Designing a Helical Minibinder for a DUF3347 Domain

A surface that mixes exposed hydrocarbon with polar groups poses a double problem: a binder must cover the greasy patches without leaving hydrogen-bonding groups buried and unsatisfied. The target here, a DUF3347 domain-containing protein from Bdellovibrionota, presented such a surface, largely helical and set with phenylalanine, leucine and methionine among amides and lysines.

Target sequence: MNKFIIVSMIAFHLFAAGRIEMAPNTKKEVVKVLELNETLHASFFEYDGAKVEEAAKKLSTAIDKISDEKIKKLLTFSKTKLSEIQASKTTAENNQSYHLVSMALIHIINTYDVGEKYNAYSCPMVKKKWVQNSSKQDKVHNPYASNMPHCGQKDTKF

Starting binder, 91 residues: FNGEPVDENDPNFPEIATEVAREQRREVKELAAKAPPSSKSLIEFLNLLLDSLDEAIANAKSKRARRTAAQLIDLIRILLEQLEEAVAESQ

Structure prediction before any mutation:
């Protein structure tokens, strides 16, 4: 098999059709990260700092298990911010860290074909973004403003 | 939100996005020179996003690449504000 032909076809498809396909094992690992993000997202509504910290640690551990080095590098910043999500921090501090975790997750779902369950959301009032499982709840569910959980908008339509 | 989004459908998109990317990379370099050690992973992520942005701009004939570039510009703006704050707090 000519290696140059295979590489050329892969590069051509990156910008001609849709999001980048991942190897099946890597897709499972990335989807697991997004599933654990669903738990972390949920933890901000019936807020308990210990549960928020626990969910952040589980998400960070799942990132360590990603076998694709390029994708793991893209999530290194998220791991740093996940380590800063702690029960000892204020809600506002943990909200800010989670917003920054979400920046890398948004880049992942915009770039890679993780399926159609996950979309990016934002709220201009709090100036924060997050990822939500739209197949479970398409309606805005803002983790940063639990008193106004429907404040925001869906930014993507995967 | 964090400045005006760059319109992926603008006929001048490649030229506009190239100028924005150049400005963002210059700003990352300037801030990185002053940044505390705690900003290392943020700077690494910003440089990865800037590399992806350059690639997307190079393929701006593609509608997907223009959308990718616009999304990257927006994410980089948000993260640059965080780096700027980290530098300010360390001074």
């Amino acid at each position: 098999m000519n290696k140059f032909i295979i590489v050329s076809m892969i590069a051509f498809h990156l910008f001609a059709a849709g999001r980048i396909e991942m190897a099946p094992n890597t897709k499972k690992e990335v989807v697991k990260v997004l599933e654990l993000n669903e738990t972390l997202h949920a933890s901000f509504f019936e807020y308990d700092g210990a549960k928020v910290e626990e969910a952040a640690k589980k998400l960070s551990t799942a990132i360590d298990k990603i076998s694709d080095e390029k994708i793991k590098k893209l999530l290194t910043f998220s791991k740093t911010k996940l380590s800063e999500i702690q029960a000892s921090k204020t809600t506002a501090e943990n909200n800010q860290s989670y917003h920054l975790v979400s920046m890398a997750l948004i880049h992942i779902i915009n770039t890679y074909d993780v399926g159609e369950k996950y979309n990016a959301y934002s709220c201009p009032m709090v100036k924060k973004k997050w990822v939500q499982n739209s197949s479970k709840q398409d309606k805005v569910h803002n983790p940063y403003a639990s008193n106004m959980p429907h404040c925001g908008q869906k930014d993507t339509k995967f | 939100f964090n400045g005006e989004p760059v319109d992926e459908n603008d006929p001048n998109f490649p030229e506009i996005a190239t100028e924005v990317a150049r400005e963002q990379r210059r700003e990352v370099k300037e801030l990185a020179a002053k940044a505390p050690p705690s900003s290392k992973s943020l700077i690494e992520f910003l440089n990865l996003l800037l590399d992806s942005l350059d690639e997307a701009i190079a393929n701006a004939k593609s509608k997907r690449a223009r959308r990718t570039a616009a999304q990257l510009i927006d994410l980089i703006r948000i993260l640059l504000e965080q780096l700027e704050e980290a530098v300010a707090e360390s001074q």

All structures were computed, and every verdict on binding came from a prediction of the interface rather than from measurement. The starting binder engaged the target mainly through its second and third helices. At each step a script made substitutions in the baseline, the best binder found up to that point.

1. Changing glutamate 55 to asparagine was predicted to stabilize the complex. Neither side chain at this helix 2 position touched the target steadily, although the binder's Phe1 gained contact with target Lys128, and its Phe45 with target Met103. Removing a negative charge may have helped indirectly, but the local contacts did not explain the gain. Asn55 entered the baseline.

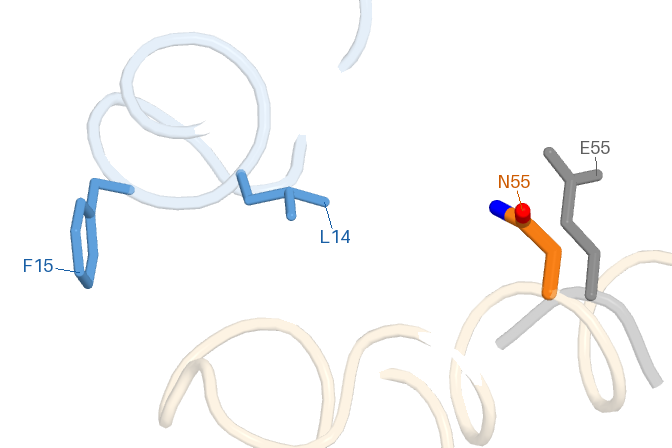
Glutamate 55 to asparagine near target Leu14 and Phe15, with the old side chain gray, the new one orange and target residues blue. Only one of the repeated predictions is pictured each time, with dashes for its possible hydrogen bonds; only those that persist from model to model count as bonds in the text.

2. Proline 14 to tryptophan left predicted stability about the same. In helix 1, neither residue made steady contact with the target, so the large indole apparently had nothing to cover. The baseline was kept.

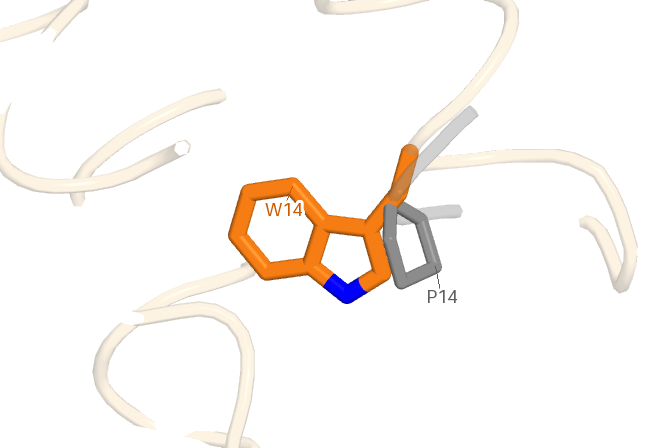
Proline 14 to tryptophan, with no target residue close enough to be drawn.

3. With leucine 48 changed to asparagine, the binder underperformed badly in silico. From helix 2, the leucine had rested against target Lys73 and Leu74, whereas the asparagine met target Met103 in a different binding arrangement. A short amide was probably a poor partner for the hydrocarbon of leucine and the lysine stem.

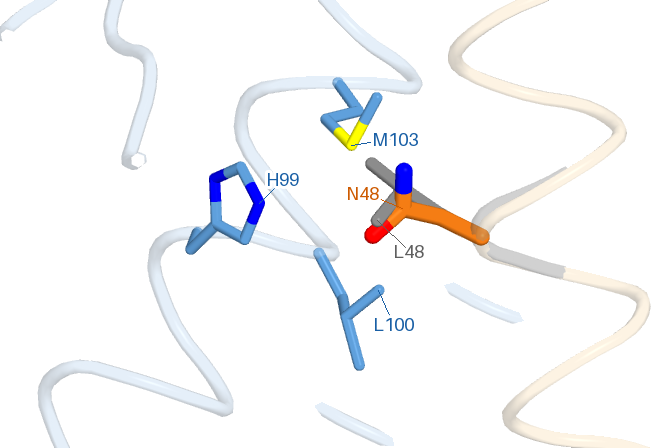
Leucine 48 to asparagine with target His99, Leu100 and Met103, the old binder superimposed on the new pose.

4. Phenylalanine 1 to tryptophan, together with leucine 42 to methionine, was predicted to destabilize the complex severely. The binder's terminal Phe1 had lain along target Lys127, Lys128 and Lys129, and Leu42 in helix 2 had met target Phe77. The variant could not be placed reliably on the target, and neither substitution could be blamed separately.

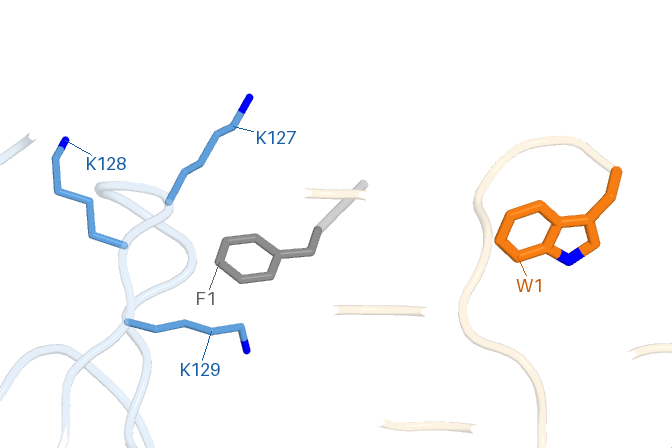
Phenylalanine 1 to tryptophan with target Lys127, Lys128 and Lys129, the variant superimposed on the earlier pose.

5. Substituting glutamine 82 to phenylalanine gave a binder that greatly underperformed in silico. The glutamine, in helix 3, had hydrogen-bonded to target Gln96 while leaning on target Leu100. The ring kept only the nonpolar contact, suggesting that extra hydrocarbon could not replace the pairing of amides.

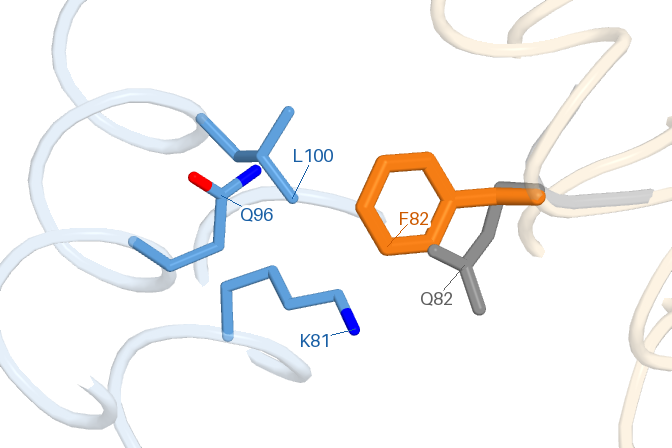
Glutamine 82 to phenylalanine with target Lys81, Gln96 and Leu100, the old binder superimposed on the new pose.

6. Leucine 42 to alanine was predicted to destabilize the complex strongly. Alanine still reached target Phe77, but the binder shifted, and its Ser41 lost that ring while its Phe1 left target Lys127 and Lys128. The bulk of leucine seemed necessary to seat helix 2 against the aromatic surface.

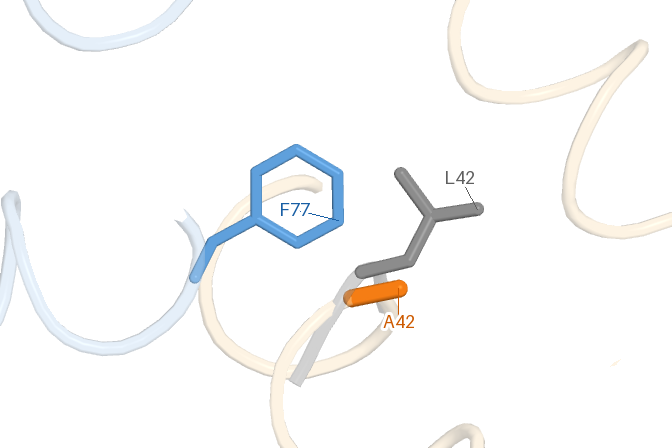
Leucine 42 to alanine beside target Phe77.

7. A variant combining leucine 72 to alanine with leucine 79 to methionine underperformed by a wide margin in silico. In helix 3, Leu72 had only grazed target His107, while Leu79 had covered target Phe77 and Met103. The binder moved, bringing Ala72 to target Phe77 and Met79 to target Leu74 and His107, and detaching its Phe1 from the lysines. Either substitution might have caused the slip.

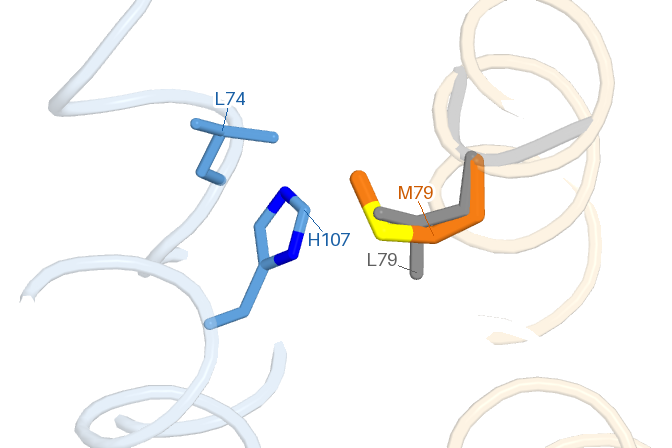
Leucine 79 to methionine with target Leu74 and His107, the old binder superimposed on the new pose.

8. Phenylalanine 1 to glutamate made little difference in silico and was not retained. The ring's contacts with target Lys127, Lys128 and Lys129 vanished, and the carboxylate formed no lasting salt bridge in their place. Those terminal contacts therefore appeared dispensable.

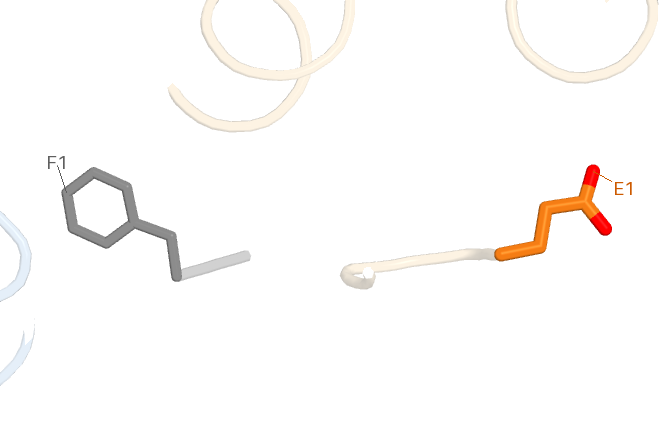
Phenylalanine 1 to glutamate, the old binder superimposed on the new pose, with no target residue close enough to be drawn.

9. Changing serine 41 to proline was predicted to destabilize the complex. The serine, in helix 2, had touched target Phe77 and hydrogen-bonded to target Thr80, but proline retained only the former contact. Its ring offered no hydroxyl and may also have constrained the backbone unfavorably.

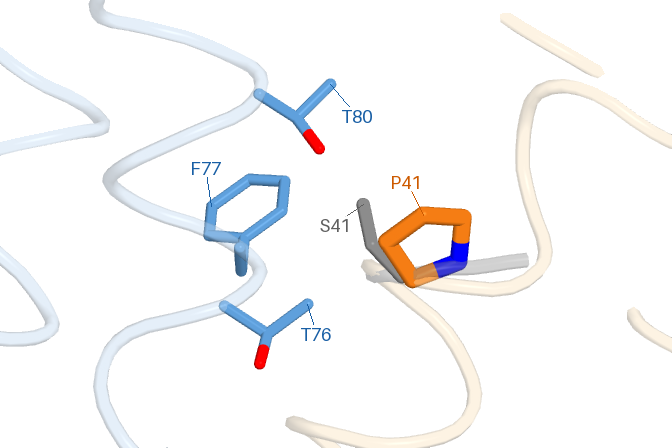
Serine 41 to proline with target Thr76, Phe77 and Thr80.

10. Serine 41 to tyrosine underperformed in silico. The binder adopted another orientation, in which the tyrosine lay against target Ile106, Lys129 and Asp155 and hydrogen-bonded to the aspartate. Taken with the proline result, this suggested that the space beside target Phe77 and Thr80 suited a small, polar residue.

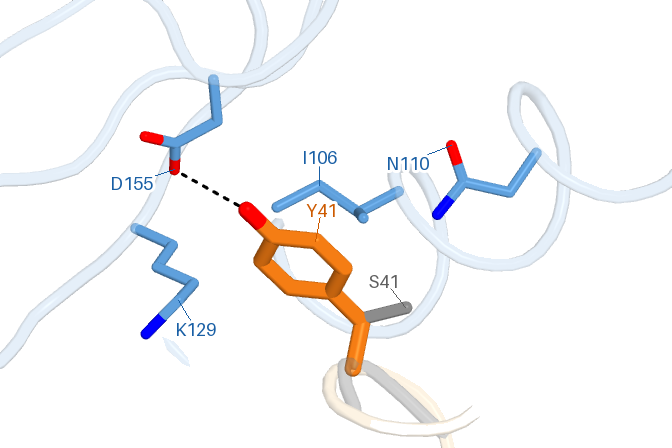
Serine 41 to tyrosine with target Ile106, Asn110, Lys129 and Asp155, the old binder superimposed on the new pose.

11. Leucine 49 to phenylalanine and glutamine 82 to glutamate were jointly predicted to destabilize the complex severely. No dependable binding geometry emerged to replace the contacts of Leu49, in helix 2, with target His107, or of Gln82 with target Gln96 and Leu100. Crowding by the ring and a charge beside the target's leucine were both plausible causes, but could not be separated.

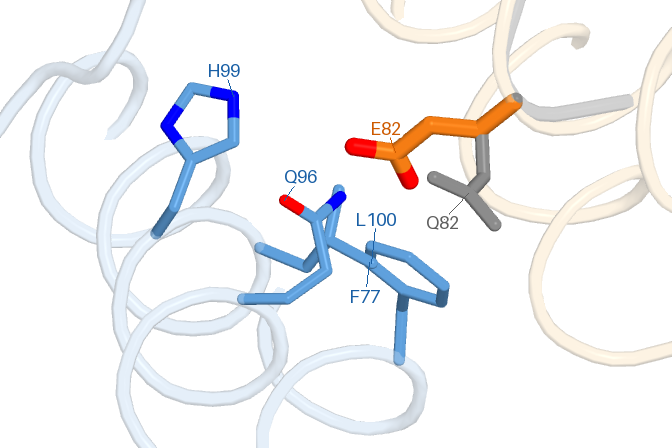
Glutamine 82 to glutamate with target Phe77, Gln96, His99 and Leu100, the variant superimposed on the earlier pose.

12. After asparagine 59 to methionine, predicted stability was essentially unchanged. Neither residue at this helix 2 position held a steady contact with the target, so the added hydrophobicity seemingly went unused. The baseline stood.

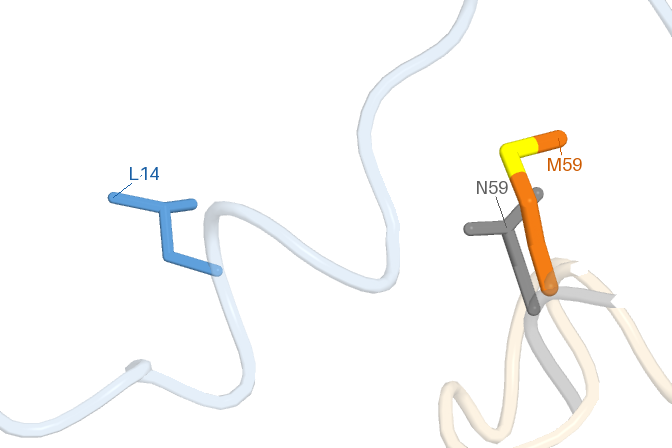
Asparagine 59 to methionine near target Leu14.

13. The pairing of arginine 64 to asparagine with threonine 68 to leucine outperformed the baseline in silico. In helix 3, Arg64 had touched target Ala17 and Gly18 and bonded to the Ala17 backbone; the shorter Asn64 bonded to the Gly18 backbone instead. Thr68 had lacked a steady partner, whereas Leu68 settled against target Asn110 and Thr111. The binder's Arg67 also gained a hydrogen bond to the target's Asn110 backbone, and its Leu72 closed on target His107. Its Ser41 exchanged the hydrogen bond to target Thr80 for simple packing, so that bond was apparently not essential. A closer fit of helix 3 probably explained the gain, although neither substitution was tested alone. Both were carried forward.

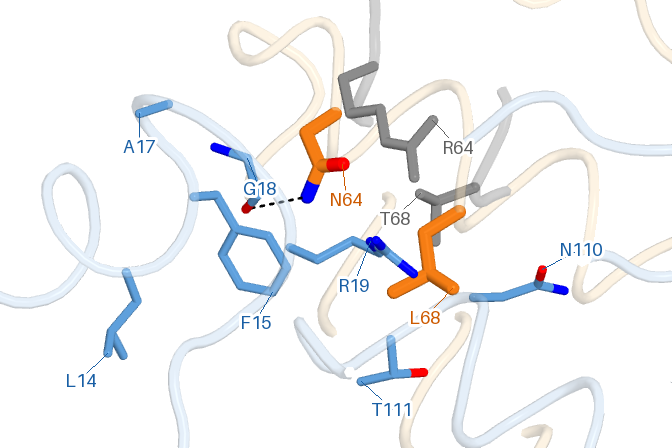
Arginine 64 to asparagine and threonine 68 to leucine with target Leu14, Phe15, Ala17, Gly18, Arg19, Asn110 and Thr111.

14. Glutamine 82 to isoleucine was predicted to destabilize the complex markedly. Like phenylalanine, isoleucine kept target Leu100 but could not hydrogen-bond to target Gln96, strengthening the case for an amide here. Farther along the helix, the binder's Asn64 and Arg67 lost their bonds to the target backbone, and its Leu68 left target Thr111.

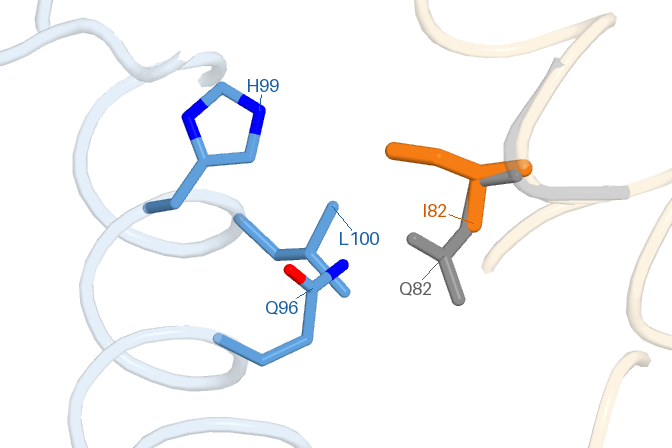
Glutamine 82 to isoleucine with target Gln96, His99 and Leu100.

15. With leucine 75 changed to tyrosine, the design fell far below the baseline in silico. This helix 3 leucine had nestled among target Met103, Ile106, His107 and Lys129. Tyrosine lost the histidine, while the binder's Arg67, Leu68 and Gln71 gave up contacts at target Asn110 and Thr111. The larger ring may have propped the helix away from the surface.

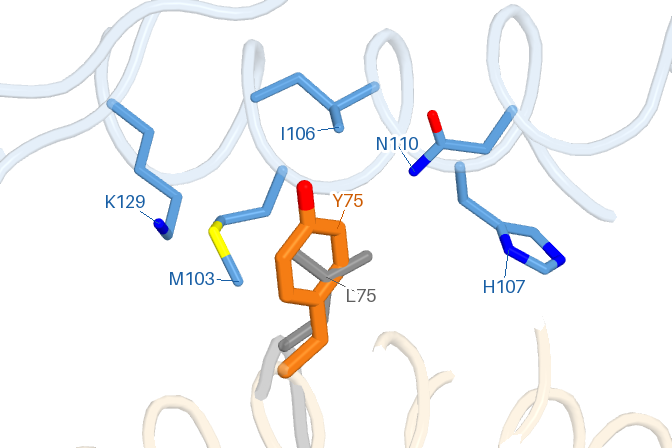
Leucine 75 to tyrosine with target Met103, Ile106, His107, Asn110 and Lys129.

16. Leucine 79 to isoleucine was predicted to destabilize the complex greatly. Leucine had spanned target Phe77 and Met103, but its isomer reached only the methionine. The binder's Phe45 also lost target Met103, and its Leu75 lost target Lys129. Since the side chains differed in branching rather than size, shape appeared to be decisive.

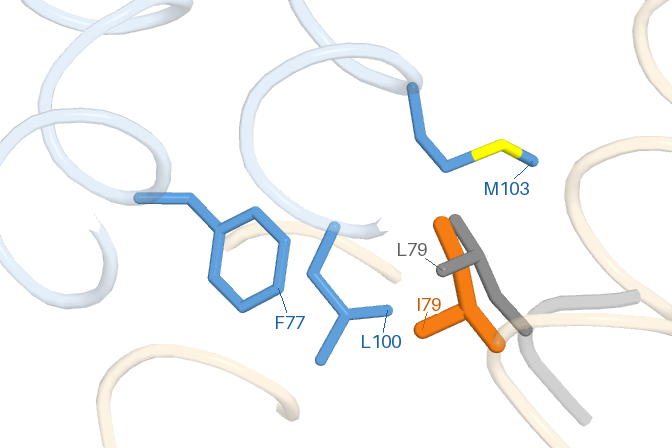
Leucine 79 to isoleucine with target Phe77, Leu100 and Met103.

The best design was that of step 13, carrying glutamate 55 to asparagine, arginine 64 to asparagine and threonine 68 to leucine. It far outperformed the starting binder in silico, and its interface was predicted with confidence.

Final binder sequence: FNGEPVDENDPNFPEIATEVAREQRREVKELAAKAPPSSKSLIEFLNLLLDSLDNAIANAKSKNARRLAAQLIDLIRILLEQLEEAVAESQ

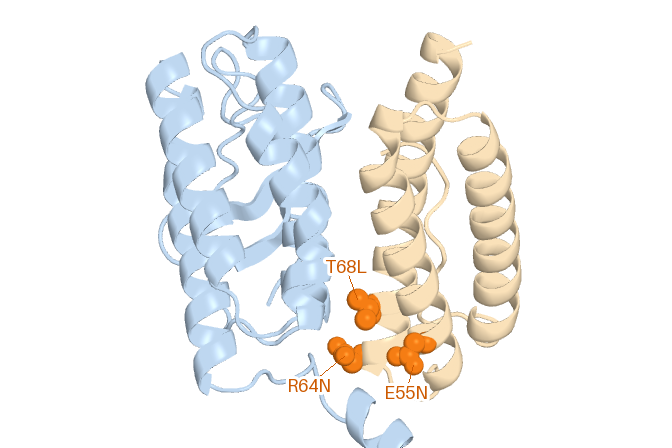
The whole final complex, with the target pale blue, the binder pale orange and side chains differing from the start as orange spheres.

The predictions favored a closely fitted nonpolar core over target Leu74, Phe77, Met103, Ile106 and His107. Leucine was preferred at binder positions 42, 48, 75 and 79, while Phe45 and Ile78, never varied, and Leu49 and Leu72, varied only in pairs, completed that surface. Around it, the models favored a glutamine at binder position 82 facing target Gln96, a small serine at 41, Asn55 despite its lack of direct contact, and Asn64 with Leu68 toward target Gly18, Asn110 and Thr111. The binder's Gln71 and Asp74 supplied untested polar links to target Asn110 and Lys129, whereas positions 1, 14 and 59 each tolerated a substitution. The predictions argued against shrinking, enlarging, rebranching or adding polarity to the core leucines, against proline or tyrosine at 41, and against trading the amide at 82 for hydrocarbon.